Client: The target is the S subunit of a restriction endonuclease from Mycobacteriaceae, possibly just one domain of it.

Target sequence: MGKLKLFRGKVISKLDIAASPGAYPIYSSSVHNHGLFGTYGRYMFDEELITWSVDGGGHFFYRPRHKFSVTNVCGYMRVLSNSISVPFLAYQLQALHSQLHFDYTLKAHPSVIRGAYHVRLPAIGEQQAIATALGDIDTEIGALKTRLLKACAIKAGMMQQLLTGRTRLPVEAAS

Starting minibinder, 64 residues: MSFFDFSDENALFGSFARLREIRRRKDPKTDSLFFSFLSKNGFKKKNIKKILSASSEPDEILRI

Modelled complex:
């Protein structure tokens, strides 16, 4: 009830972004790249929040404290209770979302989110332990993806050198 | 990125929630099943131990 506040972001136009260049993230409705739409030199928040995709199927994301903005097709949830772990709640909401699978033709407005979910909150110590465990898995997944990208880049570079003749075997060594 | 990656994480979380429900019945074998399940699914042993040492009191249900 009064422990969670749900809102939508605001319109952030291309002109707004061009007028204030910078590195602060802007999140929008995409599920790709953690919802990152772009960056600019202004921010709406410097706080821990949960965001969700209003137009993009209602996916939930944990946002640790940092300077960022969200667009009008991105919702945000502010947690006002010390008995609720924000990362735990984000994980639970995303798990519940996957089970319910919102109708793509309906936008996930704050009122739709409120009507769709009941959350189950263990004691705060257990919430924190679960969130840490899941966070460590996500960190490991991120590290594996980074190593995969590096391996793919190395392979592509080797293929370019060996197949384009930049690294040739000695012809005179052939006997 | 594929939806398969998201589905796998959510299926794992759902199974975790089911195991937590069984733990509230205070069955001693539940901790062994809990440890085995999570360990097989890539959870670090230190994190599993922290979860097992946490309270198993009934969850609070909250409508958002």

Where does the binder sit?

Consultant: It covers a helical face of the target that includes F88, A95, I130 and L134. Its C-terminal strand also pairs with the target's strand at V119 and L121. All structures and binding changes here are computed, not measured, and reflect how a predictive model rates each variant's interface.

Client: What does F43V/K50Y do to the binder?

Consultant: Predicted affinity falls, so the starting design remains the parent, the best so far. Binder F43 rests against target A133, L134 and I137, while K50 only grazes target A129. Valine may be too small to cover that hydrophobic patch, but the mutant cannot be placed reliably, and either mutation could be responsible.

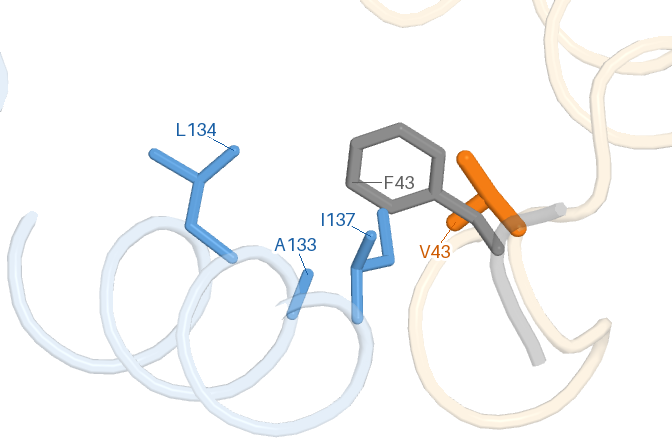
F43V beside target A133, L134 and I137, with the old side chain gray, the new one orange and target residues blue. Each close-up shows one of several predicted models, with close polar atoms joined by dashes; the discussion ignores those that don't recur across predictions.

Client: And G14E/I61T?

Consultant: It underperforms in silico and is dropped. Binder G14 lies at the fringe of target Q99, and I61 brushes the target strand at H118, V119 and R120. Such light contacts do not explain the loss, and the mutant's position is uncertain.

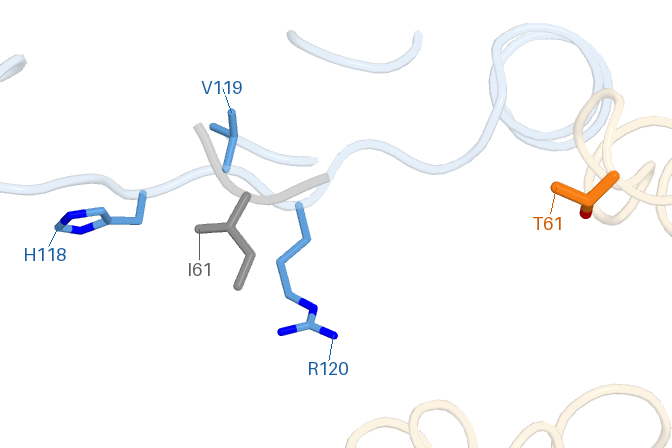
I61T overlaid on the parent's pose, near target H118, V119 and R120.

Client: How does N47E fare?

Consultant: The modelled interaction gets weaker, and the parent stays. N47, in the binder's third helix, sits against target A133 and hydrogen-bonds to D136. There is no dependable model of the mutant complex, but glutamate would presumably replace a hydrogen-bond donor with a charge that repels the aspartate.

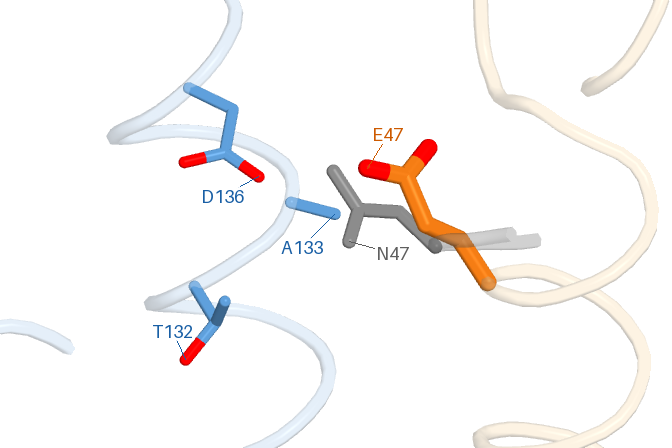
N47E with target T132, A133 and D136.

Client: What about P58E?

Consultant: Predicted affinity rises, and this mutant becomes the parent. The proline, in the loop before the binder's strand, has no consistent contact, and glutamate only skims target P122. Nearby, however, binder S56 gains hydrogen bonds to target E126 and the backbone of A123. Removing proline's backbone constraint may let the loop settle against the target.

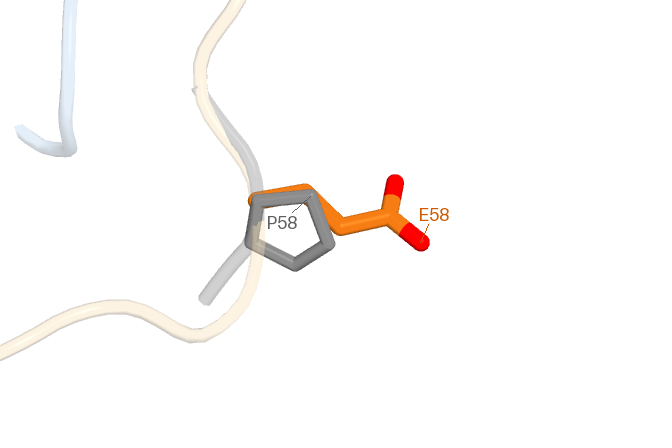
P58E, with no target residue close enough to be drawn.

Client: And D59E, next door?

Consultant: It ranks higher and is carried forward with P58E. Binder D59 touches target R120, L121 and P122; glutamate keeps only the packing and salt bridge with R120. Binder S56 loses some of its new hydrogen bonds, but binder N10 meets target Q99. Binder R20 also replaces R24 as the like charge near target R120. The longer side chain may suit the salt bridge better, though these mixed changes offer no clear explanation.

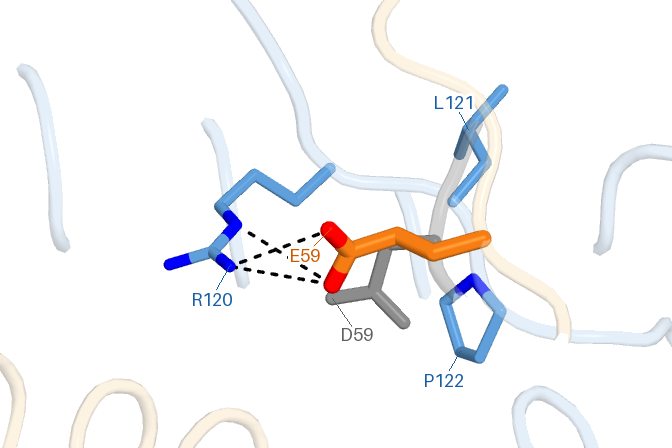
D59E with target R120, L121 and P122.

Client: What happens with F13N/R20E?

Consultant: Predicted affinity decreases sharply, so neither is kept. F13, on the binder's first helix, nestles among target F88, Y91, Q92, A95 and L134, and binder R20 forms a salt bridge with target E126. Asparagine would give up aromatic packing, and glutamate would put acid beside acid. Either could hurt, and the mutant has no trustworthy placement.

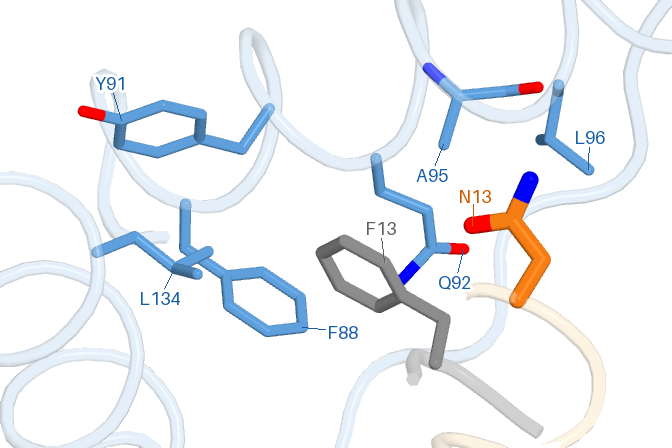
F13N overlaid on the parent's pose, among target F88, Y91, Q92, A95 and L134.

Client: How about F6Q/I61W?

Consultant: This one ranks lower, leaving the parent unchanged. Binder F6 has no stable partner, whereas Q6 touches target S98 and hydrogen-bonds to it through its own backbone. Binder I61 contacts target H118, and tryptophan extends that to V119 and R120. The added contacts do not account for the result: touching more need not mean fitting better.

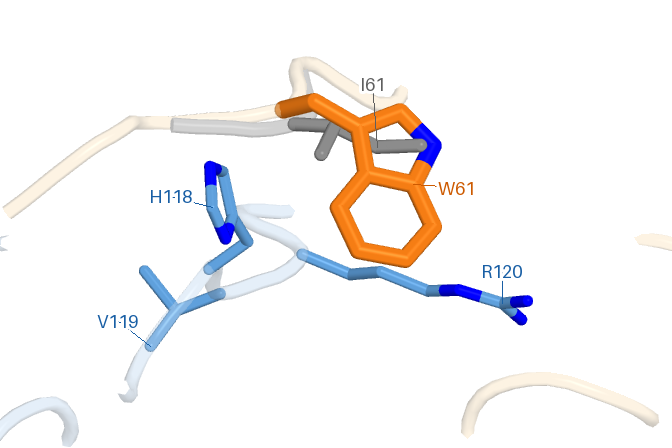
I61W against target H118, V119 and R120.

Client: And N47Q/I64V?

Consultant: The modelled interaction gets much weaker, and the pair is discarded. The binder's terminal I64 tucks among target L4, L6, L93, Y117 and V119. Valine might underfill that pocket, while glutamine's extra carbon might misalign the hydrogen bond from binder position 47 to target D136. Both are inferences, since the mutant's binding mode is unresolved.

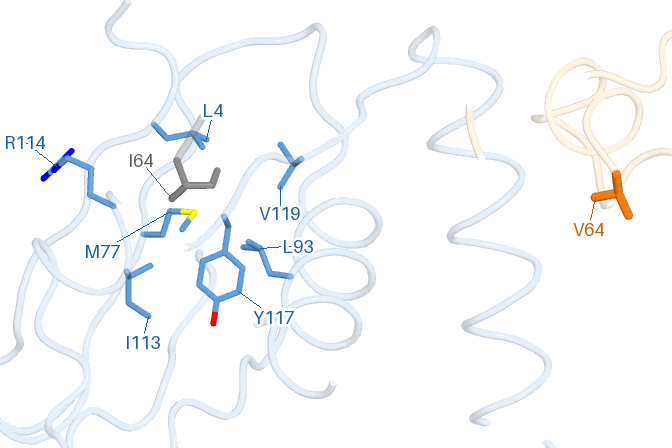
I64V overlaid on the parent's pose, near target L4, L93, Y117 and V119.

Client: What if N47Q comes as N47Q/E60P?

Consultant: It underperforms badly in silico, so the parent stands. Binder E60 makes a salt bridge with target K3 and a backbone hydrogen bond with L121. Proline has neither the charge nor a backbone NH, so it could disrupt strand pairing. No reliable complex emerges, and N47Q may share the blame.

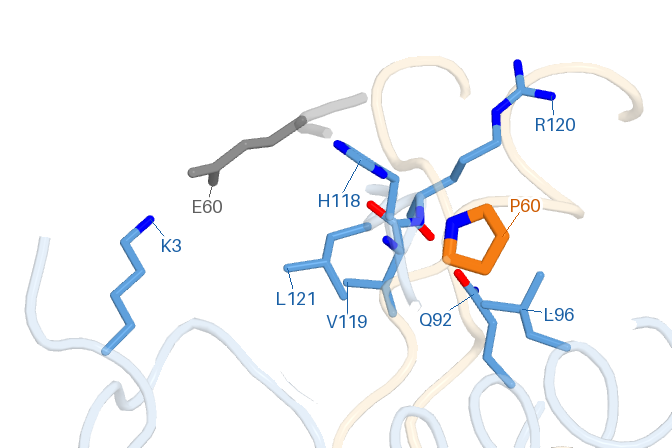
E60P overlaid on the parent's pose, near target K3, V119, R120 and L121.

Client: What does F13G do alone?

Consultant: Predicted affinity falls steeply, and phenylalanine stays. Glycine removes the ring that spans target F88, Y91, Q92, A95 and L134, and may also loosen the binder's helix. Although the mutant's placement is uncertain, this single mutation shows that the prediction depends on F13.

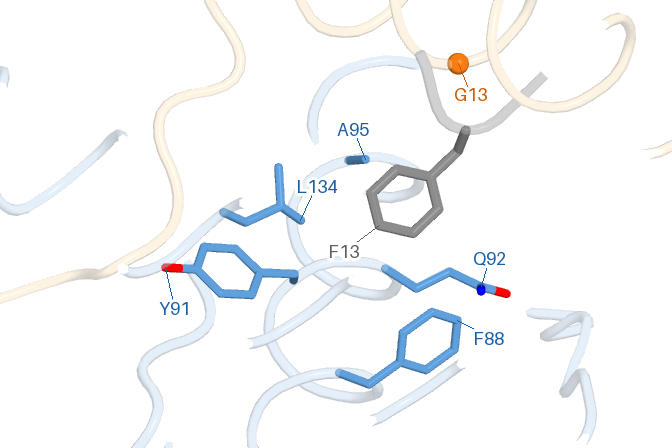
F13G overlaid on the parent's pose, among target F88, Y91, Q92, A95 and L134.

Client: And E9L/N10I?

Consultant: The modelled interaction gets stronger, making this the parent. Binder E9 touches target A95, and leucine adds Q94. Binder N10 touches target Q99, and isoleucine adds A95. Binder F6 also gains contact with target H59 and Q94. Nonpolar side chains plausibly suit the alanine and the glutamines' carbon stems, but neither mutation can take sole credit.

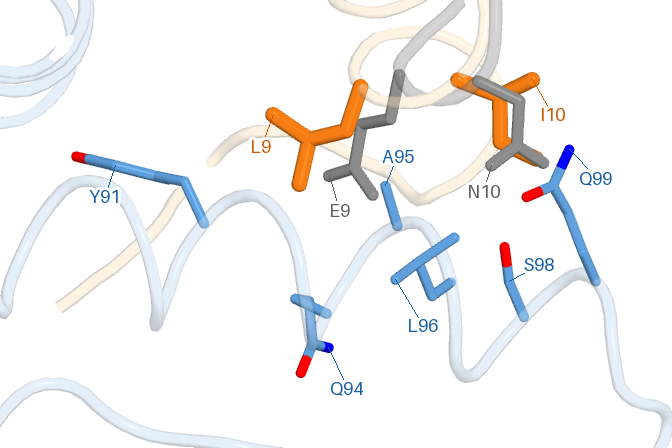
E9L/N10I facing target Q94, A95, S98 and Q99.

Client: How does N47E fare on this parent?

Consultant: It ranks far lower and is not adopted. Binder N47 still hydrogen-bonds to target D136, and the mutant again lacks a convincing pose. Charge repulsion remains a likely cause, one that the gains elsewhere do not offset.

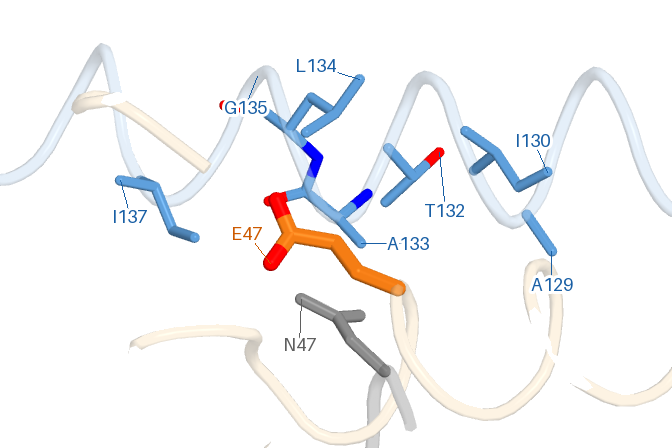
N47E overlaid on the parent's pose, near target A129, T132, A133 and I137.

Client: What about F6N/N41F?

Consultant: Predicted affinity increases, and both mutations join the parent. Binder F6 leans on target H59, Q94 and S98; asparagine keeps S98 and hydrogen-bonds to Q94. Binder position 41 only brushes target I137 before and after, and binder I10 loses contact with target A95. A short amide may suit this polar patch, but its effect cannot be separated from that of N41F.

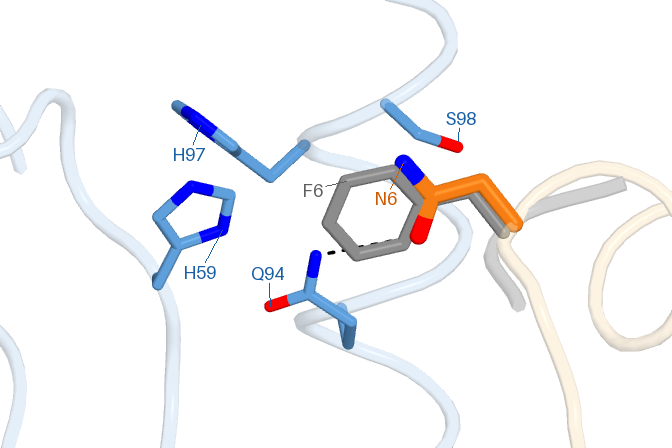
F6N with target H59, Q94, H97 and S98.

Client: And F4W/I64W?

Consultant: The modelled interaction becomes far weaker, so the parent is retained. Binder F4 covers target L134, I137 and D138, while I64 occupies the pocket around target L4, L6 and L93. Tryptophan may be too bulky at either site, though there is no reliable mutant pose to confirm it.

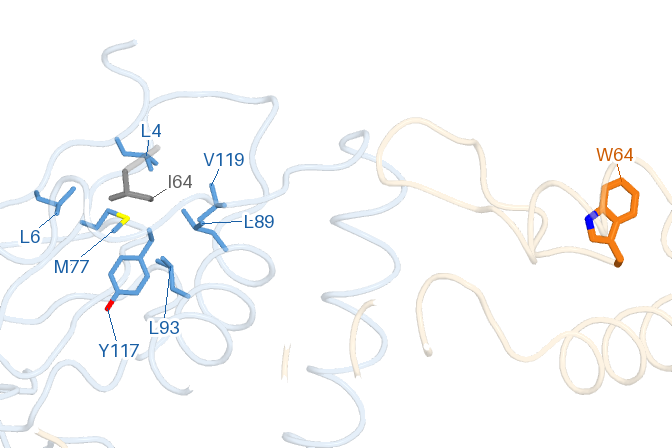
I64W overlaid on the parent's pose, among target L4, L6, L93, Y117 and V119.

Client: What comes of L12P/N47Q?

Consultant: There is a large fall in predicted affinity, and both are left behind. Binder L12 scarcely reaches target L134, but proline could distort the helix right beside F13. N47Q could again disturb the bond to target D136. The mutant's geometry is uncertain, and the two effects cannot be told apart.

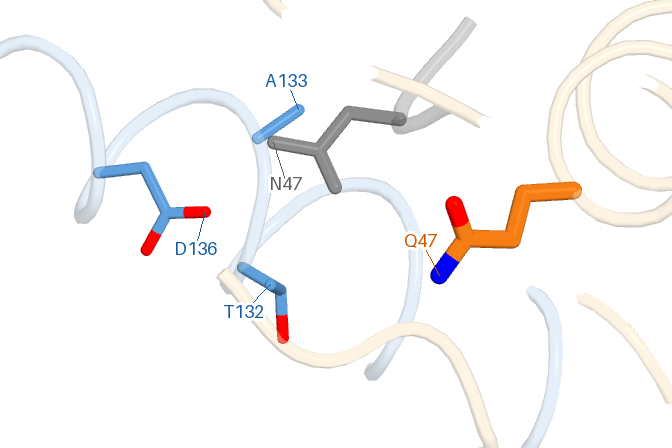
N47Q overlaid on the parent's pose, near target T132, A133 and D136.

Client: How about S2N?

Consultant: Predicted affinity is about the same, so the parent keeps serine. Binder S2 sits at the edge of target Y91 and D138. Asparagine makes fuller contact with Y91, with no evident benefit.

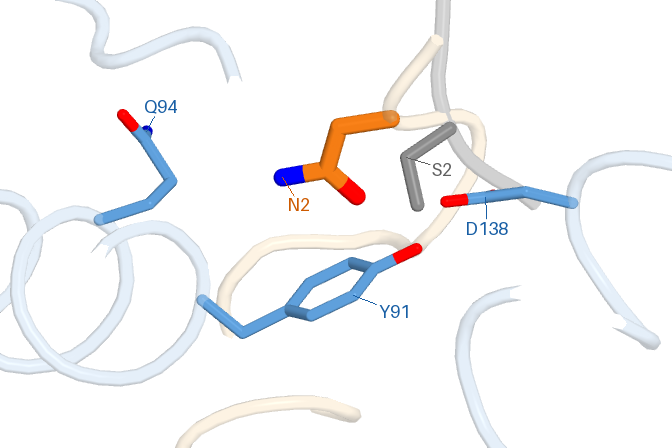
S2N with target Y91, Q94 and D138.

Client: And F16L?

Consultant: Predicted affinity decreases, and F16 is kept. Both side chains contact target I130, but the surroundings shift: binder F13 loses target L134, while binder L9 gains target Y91 and L134. The larger ring may help hold the binder's first helix in a favorable position.

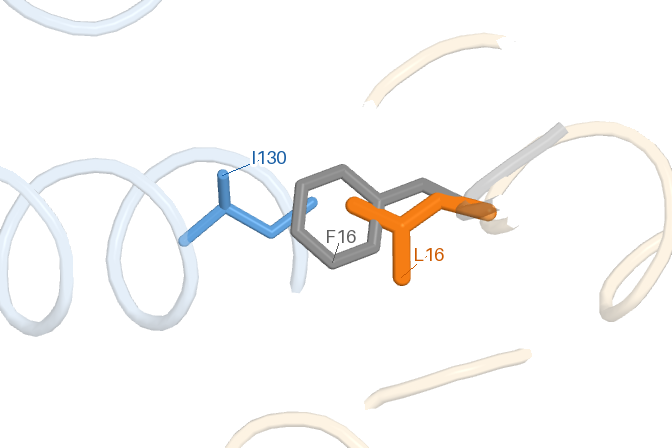
F16L beside target I130.

Client: What does F43Y/R63A do?

Consultant: It underperforms the parent in silico by a wide margin. Tyrosine would bring a hydroxyl to the nonpolar patch that binder F43 covers, target A133, L134 and I137. Alanine would remove most of binder R63's packing against target H118. The mutant cannot be positioned with confidence, and either change may matter.

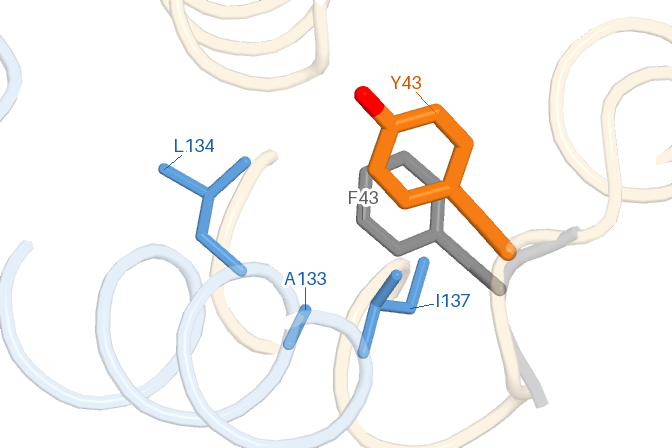
F43Y overlaid on the parent's pose, near target A133, L134 and I137.

Client: Which design is best overall?

Consultant: The one carrying F6N/E9L/N10I/N41F/P58E/D59E. It ranks far higher than the start, and its interface is predicted with confidence.

Final sequence: MSFFDNSDLIALFGSFARLREIRRRKDPKTDSLFFSFLSKFGFKKKNIKKILSASSEEEEILRI

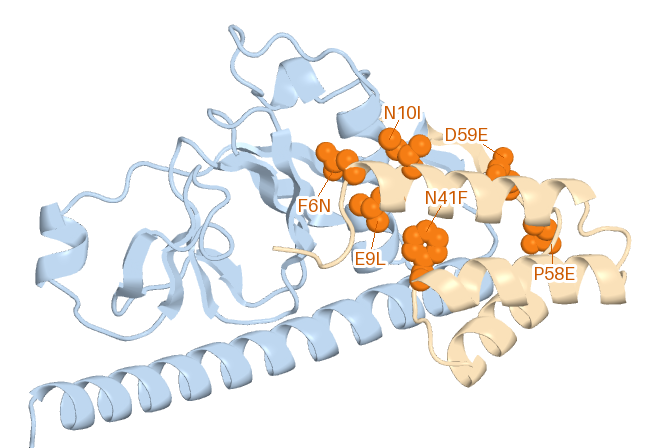
The final complex, with the target pale blue, the binder pale orange and side chains that differ from the start as orange spheres.

Client: So what does this target want from a binder?

Consultant: The predictions favor hydrophobic coverage of its helices with well-placed polar contacts around it. The clearest evidence, from single mutations, supports binder F13 against target F88, Y91 and L134, binder F16 against target I130, and the neutral amide of binder N47 beside target D136. It also favors glutamate over proline at binder position 58, and over aspartate at 59, facing target R120.

Paired mutations give more tentative guidance. On the binder, they favor phenylalanine at 4 and 43, aliphatic side chains at 9 and 10, and N6 together with F41. The preferred models also keep the terminal strand paired with the target, binder E60 beside target K3 and binder I64 in its hydrophobic pocket.

The predictions argue against stripping or shrinking the binder's rings at 13 and 16, or placing an acid at 47. Less certainly, they disfavor glutamine at 47, resizing 43 or 64, and proline within the first helix or the strand. Extra contacts alone do not guarantee higher predicted affinity.